# Reading a minibinder's interface with a Streptococcus restriction endonuclease

The starting design is a 93-residue helical minibinder that rests its first and third helices against a Streptococcus restriction endonuclease, possibly a single domain of the enzyme.

Target: MDIGIRADGMTTSDFENFAIEIVKKKFKDNSLHGFKEGKDDGIDGIDDIASPSLVIQAKRWQVTKNHTTAVKLLKEEIDKIALTKEKDGWEADFNYVIITSMGLSPAGLKEIRDYADKIIPNAIPNDDYIIFSSTLTTLSQQKAYRDIFMNYGLLEKDITNVLKNGSIISVVGKTTVEIMEPF

Starting design: SEEELEKVLEKALDKFVQVYLKLLLKKIDEKEVDFDEIEKIAMDIVLKEFKDNPYAKDVEEFLEANKETVTILYKNIYDLYREAKEEKEEEEQ

Predicted structure:
Amino acid sequence: MDIGIRADGMTTSDFENFAIEIVKKKFKDNSLHGFKEGKDDGIDGIDDIASPSLVIQAKRWQVTKNHTTAVKLLKEEIDKIALTKEKDGWEADFNYVIITSMGLSPAGLKEIRDYADKIIPNAIPNDDYIIFSSTLTTLSQQKAYRDIFMNYGLLEKDITNVLKNGSIISVVGKTTVEIMEPF
Amino acid sequence: SEEELEKVLEKALDKFVQVYLKLLLKKIDEKEVDFDEIEKIAMDIVLKEFKDNPYAKDVEEFLEANKETVTILYKNIYDLYREAKEEKEEEEQ
């Protein structure tokens, strides 16, 4: 059993690629793909650019990012998706997945859900479509997802290999070593 | 400012993790550990420590957002400790 994951310590590009692999597995959508560079218009992954059924936004943030600011920024990404839907003429319903390295409170989740219900109705049908720190940590312990976490070097087995990188697992690991080392 | 808030949140996370671990260590050899109780006690201690801080509400929201992740991490550490301890006890018999 591994201790946990260092998702918020990744580069933004690596997190986006990792997020695509997680969502492909979770939602069984093998057509989901990313963009190499440039215009995302609130899109980090999509399964069909002309008529999507699934669209994702991935946000790699420091653990200490202001929660109110993060929720506001996610609502702004929802605005961009609504504008892109109108601009590109998406006629069919689609689902929208938000995946982030940071934690979200129950109040923050509700605020994001309520905003999405207003702006892109039916795109986020339940909480399974919002993936955050505790979700990723739980998935890392599941056999179906372990190869994805291993491929991105995200699993931590050794408390003594803690490196400061702004991730929550780095804080837990460093504190555990510091408190226990004198003994 | 944002910089001040980030420093306060780092201190709050650091304190929460420290308190959590110290509470867990007191119970580490028990047959069952109530992680919900440890999480709540650690939350109460840290929130009381920050109650007069200008950013107290931000600290509360931040810890509410992250306490579950910390609990999962310490459950995993506890499970590894238990596996290692049980393995040694079987070898000694």

Helix 1 runs from the target's T64 and N66 to its V172, T175 and I179. Helix 3 crosses the target's G103–S105 loop and hydrogen-bonds to H67, S105, S133 and S134.

All structures and binding changes here are computed, and none has been checked by experiment. Each mutant is built on, and compared with, the best design so far: the incumbent.

## 1. L80→F

What happens when L80, on the binder's helix 3, becomes aromatic?

Prediction: The mutant scores about level with the incumbent. Leucine makes no lasting contact, while phenylalanine reaches the target's I159, T160 and L163. The added packing brings no clear benefit, so leucine stays.

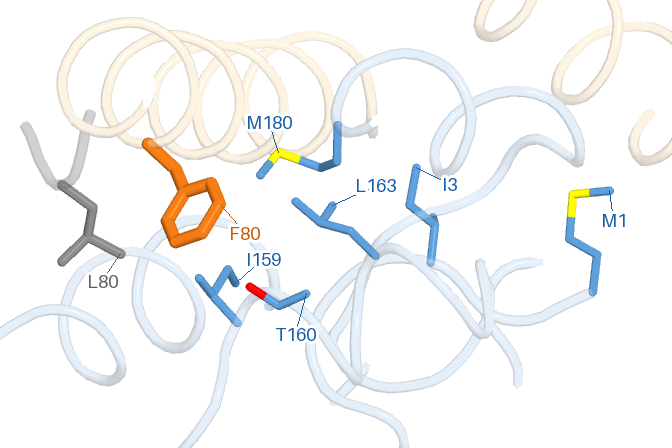
L80→F near target I159, T160 and L163, with the old side chain gray, the new one orange and target residues blue. The close-ups each come from a single predicted structure, whose polar contacts are dashed; the text counts only contacts that most of the models share.

## 2. T69→D and N76→L

How does helix 3 respond to an acid at 69 and a leucine at 76?

Prediction: The mutant is predicted to bind worse and cannot be placed reliably. Binder T69 hydrogen-bonds to target S133 and the backbone of S134, whereas N76 only grazes target M1 and Q141. Aspartate cannot donate a hydrogen bond as threonine does, a plausible cause, though neither mutation is tested alone.

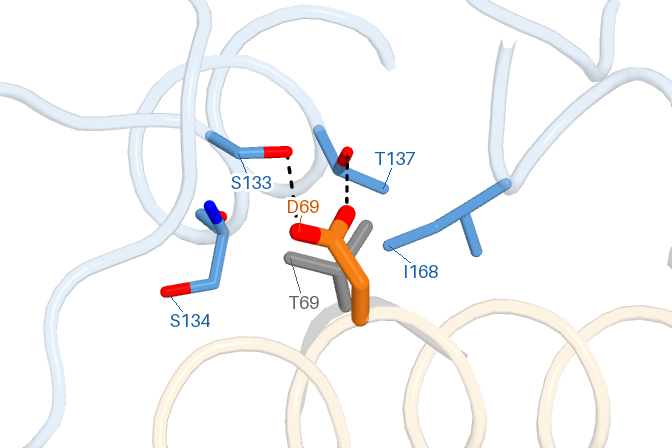
T69→D beside target S133, S134 and T137.

## 3. L21→S and L73→Y

What follows from serine at 21 in helix 1 and tyrosine at 73 in helix 3?

Prediction: This pair scores above the incumbent and replaces it. S21 trades leucine's packing against target T175, T176 and I179 for a hydrogen bond to T176. Position 73 leaves target T137 and V172 for I3.

The binder shifts: V17 moves from target V172 to I3, V70 joins it, and Q18 leaves T175. Closer engagement with the target's N-terminus may help, but this mutant cannot apportion the credit.

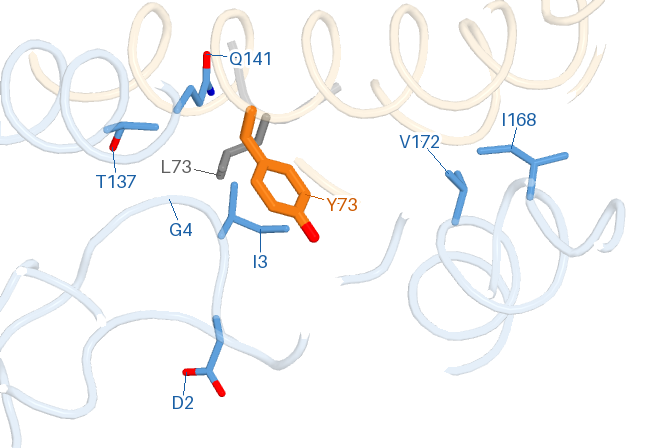
L73→Y among target I3, G4, T137 and V172.

## 4. D58→S

Does the charge at binder position 58, in helix 3, matter?

Prediction: Binding is expected to be essentially unchanged. Aspartate and serine both merely brush target N66, suggesting that this edge position contributes little. D58 remains.

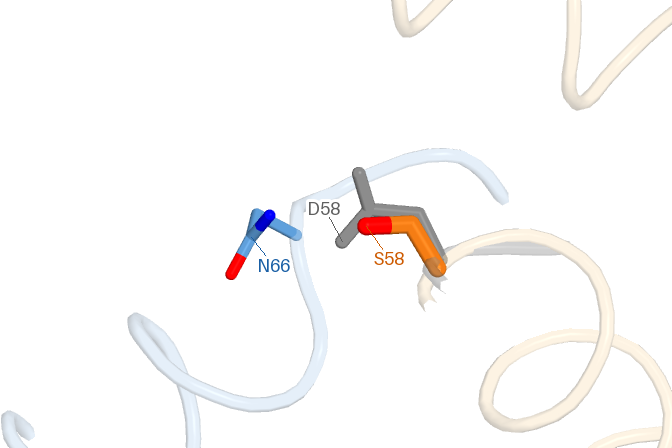
D58→S next to target N66.

## 5. L25→F and A65→L

What do larger hydrophobic residues do at 25 in helix 1 and 65 in helix 3?

Prediction: The mutant scores below the incumbent. Position 25 swaps target V172 for I179 and M180. L65 keeps alanine's contacts with the G103–S105 loop and adds H67. The binder moves, losing hydrogen bonds from its E61 to target T68 and from its E68 to S134. Leucine may crowd the loop, although phenylalanine could also cause the shift.

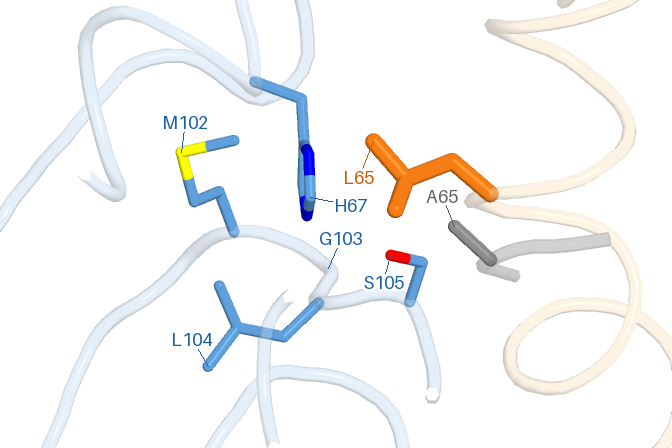
A65→L against target H67 and G103–S105.

## 6. L9→N

How does a polar amide fare in place of helix 1's L9?

Prediction: It is predicted to bind better, and N9 is carried forward. Leucine simply rests on target T64. Asparagine keeps that contact and hydrogen-bonds to T64's backbone, probably satisfying an exposed polar group on the loop. Binder E2 also gains target N66 and T69, and E6 meets K65, though E61 lets go of T68.

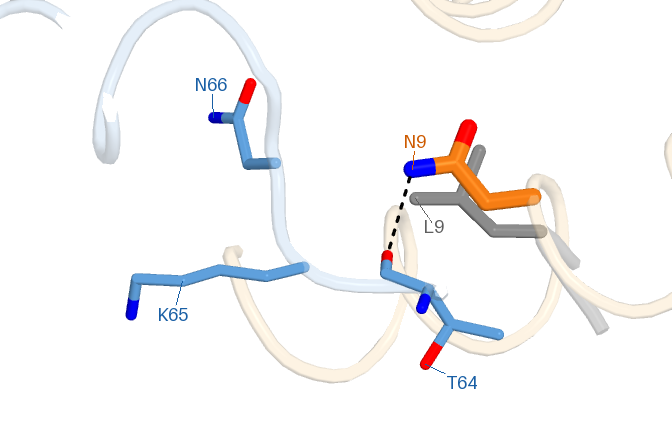
L9→N alongside target T64, K65 and N66.

## 7. D14→Y

What about tyrosine for D14 in helix 1?

Prediction: The two designs score about the same. Aspartate skims target M1 and tyrosine settles against it, but covering a probably mobile chain end may be worth little. D14 stays.

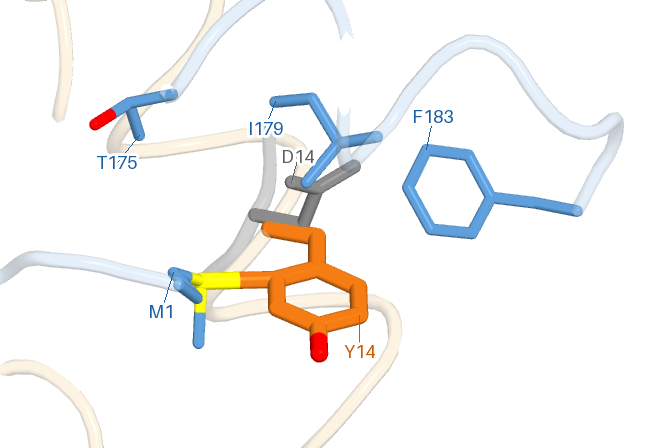
D14→Y with target M1, T175, I179 and F183.

## 8. E87→Q

What is the effect of neutralizing E87, late in helix 3?

Prediction: No real change in binding is expected, and E87 is retained. Glutamine gives up the salt bridge to target K164 and finds no steady partner. Water competes for exposed charges, which may explain why the bridge seems dispensable.

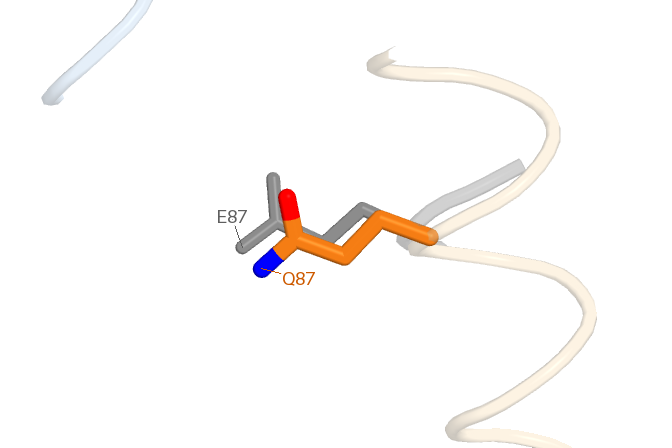
E87→Q, with the old binder laid onto the new pose and no target residue near enough to draw.

## 9. L5→Y

How does tyrosine compare with L5, near the start of helix 1?

Prediction: It scores roughly even, leaving the incumbent in place. Either side chain lies against target N66. Binder E61 gains a hydrogen bond to H67 while E2 loses its hold on target N66 and T69, changes that may offset each other.

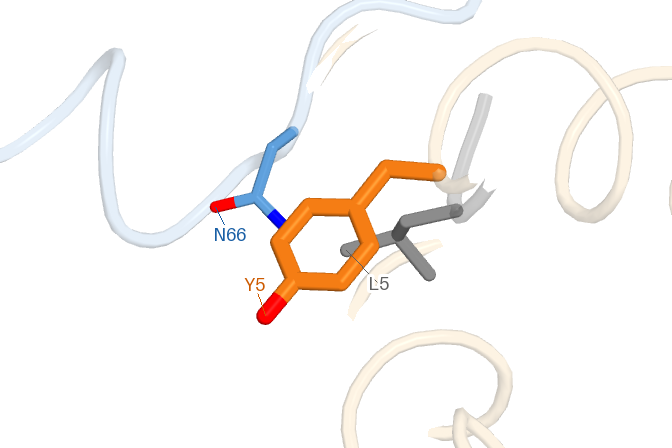
L5→Y beside target N66.

## 10. Y74→W and A84→M

What comes of enlarging positions 74 and 84 in helix 3?

Prediction: Modelled binding hardly moves, and neither mutation is kept. Tryptophan exchanges tyrosine's contact with target V172 for T175 and a hydrogen bond to D2's backbone. Methionine reaches target L163 and G166 instead of K164, and the E87 salt bridge disappears. Contacts are redistributed without evident gain.

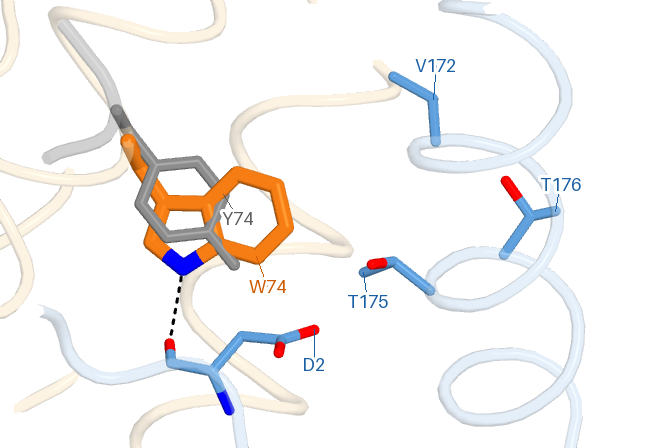
Y74→W near target D2, V172 and T175.

## 11. L13→D and K88→L

Where do aspartate at 13 in helix 1 and leucine at 88 in helix 3 leave the design?

Prediction: It is predicted to bind far worse, with no dependable placement. L13 nestles against target M1, I3 and V63, while K88 has no stable target partner. Pushing a charge into that hydrophobic patch is the likelier cause, though the mutations are not separated.

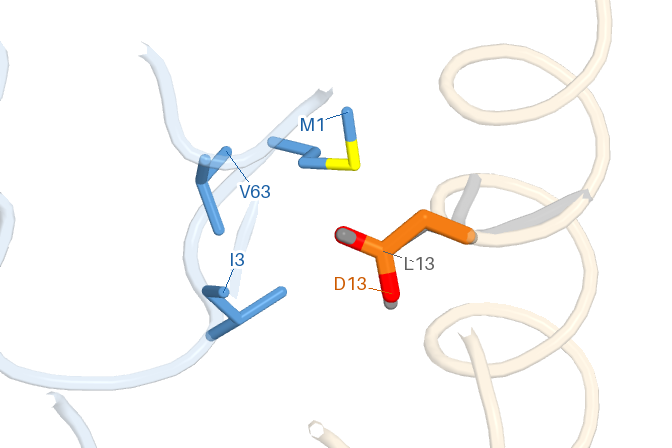
L13→D near target M1, I3 and V63, with the mutant laid onto the earlier design's pose.

## 12. E61→K

What does reversing the charge at 61 in helix 3 do?

Prediction: The mutant scores on a par with the incumbent, which stands. Glutamate leans on target H67 and hydrogen-bonds to S105; lysine only grazes these and T68. That hydrogen bond appears optional.

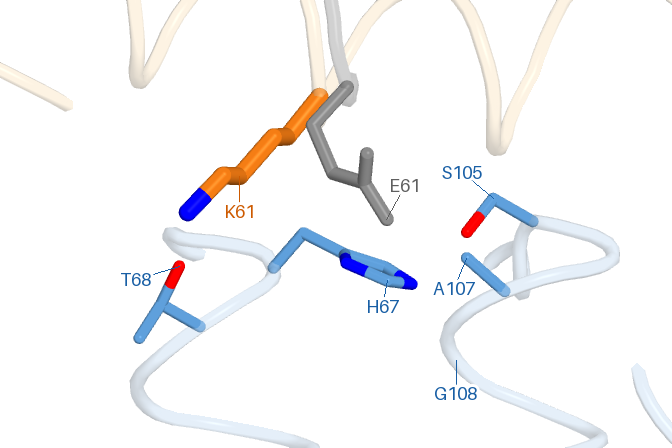
E61→K near target H67, T68 and S105.

## 13. F62→M

How does flexible methionine compare with helix 3's F62?

Prediction: The mutant scores above the incumbent and takes over. Phenylalanine presses on target V63 and T64, whereas methionine touches them and H67 only lightly. Binder N66 gains a hydrogen bond to V63's backbone and D14 meets M1, despite some lost helix 1 contacts. Removing the rigid ring may let neighboring residues seat better.

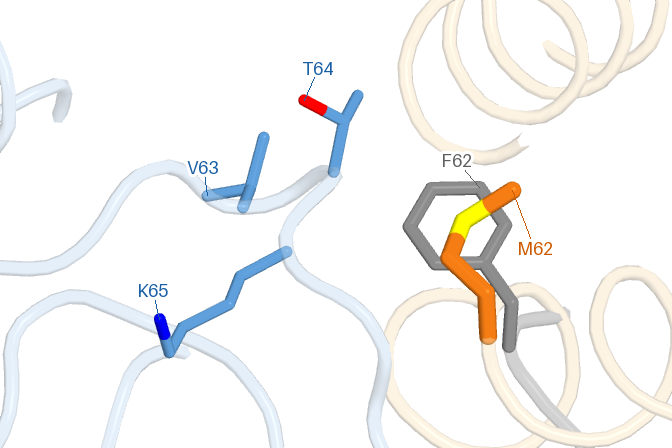
F62→M beside target V63, T64 and K65.

## 14. A84→I

What does a branched side chain do at 84 in helix 3?

Prediction: Expected binding stays about the same, so alanine remains. Isoleucine covers the same target residues, L163 and K164, so the extra bulk finds no new partner. Binder I72 loses a backbone hydrogen bond involving target Q141.

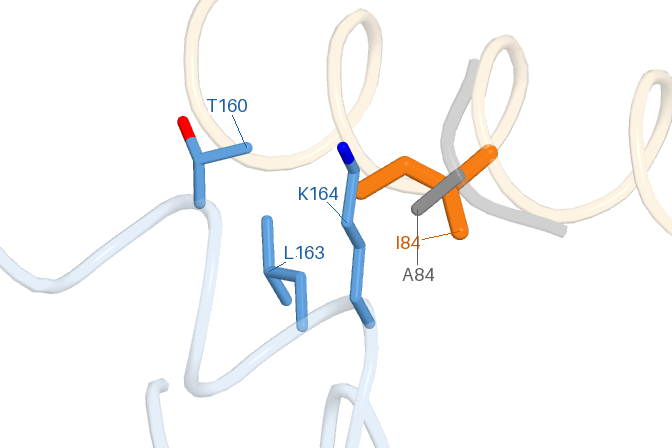
A84→I against target L163 and K164.

## 15. A84→G

And what if that side chain is removed?

Prediction: This mutant also scores about level and is not adopted. Glycine leaves target L163 and scarcely reaches K164, while distant hydrogen bonds form from binder E6 to target T64 and D58 to target N66. Position 84 appears tolerant of size.

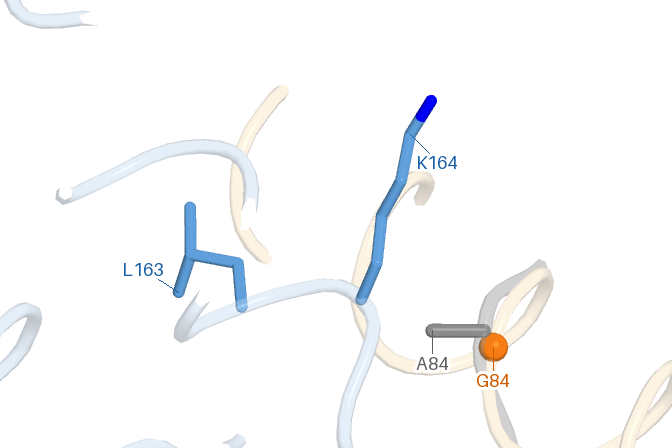
A84→G near target L163 and K164.

## 16. A65→T and L80→K

How do threonine at 65 and lysine at 80 affect helix 3?

Prediction: The pair scores far below the incumbent. Threonine retains target H67 and G103 but loses alanine's contacts with L104 and S105, and binder E68's hydrogen bond to S134 breaks again. Position 80 moves from target L163 to I159, bringing a charge beside hydrophobic surface. Crowding at 65, that charge, or both could be responsible.

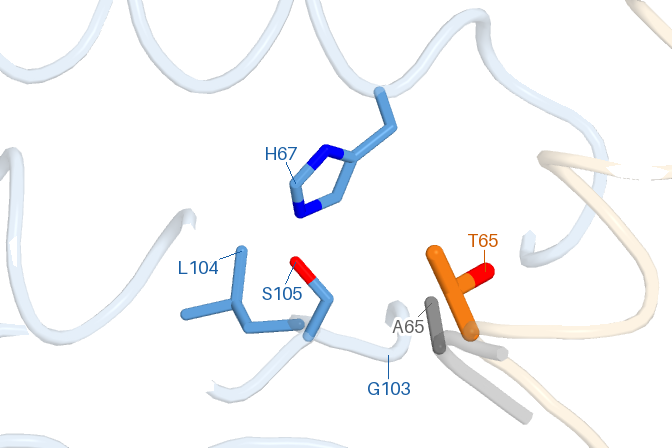
A65→T against target H67 and G103–S105.

## 17. Y73→L

What happens when position 73 returns to leucine while S21 stays?

Prediction: The mutant is predicted to bind worse. Tyrosine now lies on target G4; leucine goes back to T137. The binder shifts, with L13 and D14 leaving target M1 and I28 leaving I168. This single mutation supports tyrosine's contribution, perhaps as a flat ring holding the binder against the target's N-terminus.

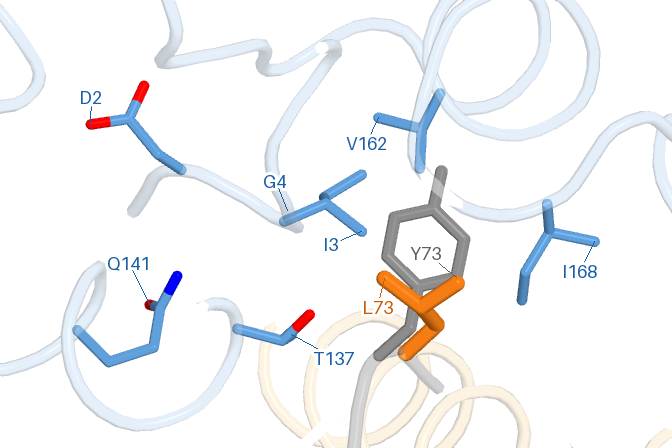
Y73→L among target I3, G4 and T137.

## 18. L13→V and E87→F

What results from valine at 13 in helix 1 with phenylalanine at 87 in helix 3?

Prediction: The mutant scores below the incumbent. Valine keeps leucine's contact with target M1 but not I3. Phenylalanine forfeits the K164 salt bridge without finding another partner. Since E87→Q loses that bridge harmlessly, the shorter residue at 13 is the stronger suspect, though an exposed ring at 87 may contribute.

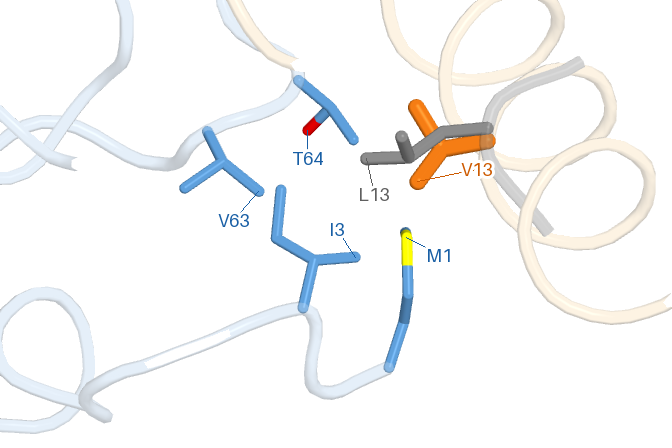
L13→V near target M1, I3 and V63.

## What the predictions favor

The best design carries L21→S, L73→Y, L9→N and F62→M. It is predicted to bind far better than the start, with a confidently modelled interface.

Final design: SEEELEKVNEKALDKFVQVYSKLLLKKIDEKEVDFDEIEKIAMDIVLKEFKDNPYAKDVEEMLEANKETVTIYYKNIYDLYREAKEEKEEEEQ

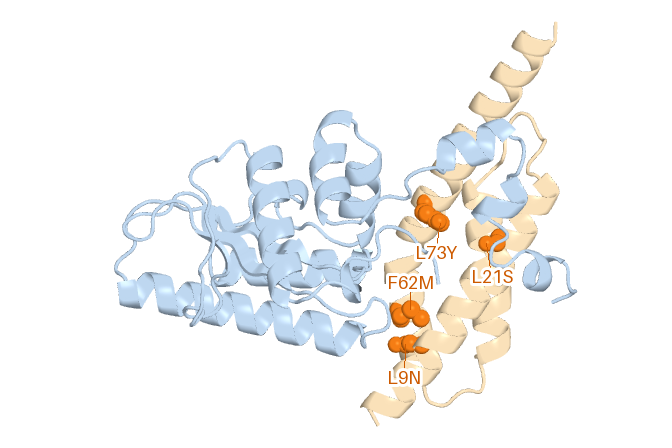
The final complex, with the target pale blue, the binder pale orange and side chains that differ from the start as orange spheres.

Around the target's N-terminus, the predictions favor tyrosine at binder position 73 and, less directly, leucine at 13. Beside the target's V63–T64 loop, they favor asparagine at 9 for backbone hydrogen bonding and methionine over phenylalanine at 62.

Evidence from paired mutations suggests keeping a small alanine at 65 against the target's G103–S105 loop, threonine at 69 for S133 and S134, and a hydrophobic residue at 80 near L163. It cautions against charges at 13, 69 or 80, a shorter side chain at 13 and bulk at 65.

Binder positions 5, 14, 58, 61, 84 and 87 tolerate the single mutations tried. In these models, the target rewards side chains that fit its local shape and polarity more than it rewards added bulk.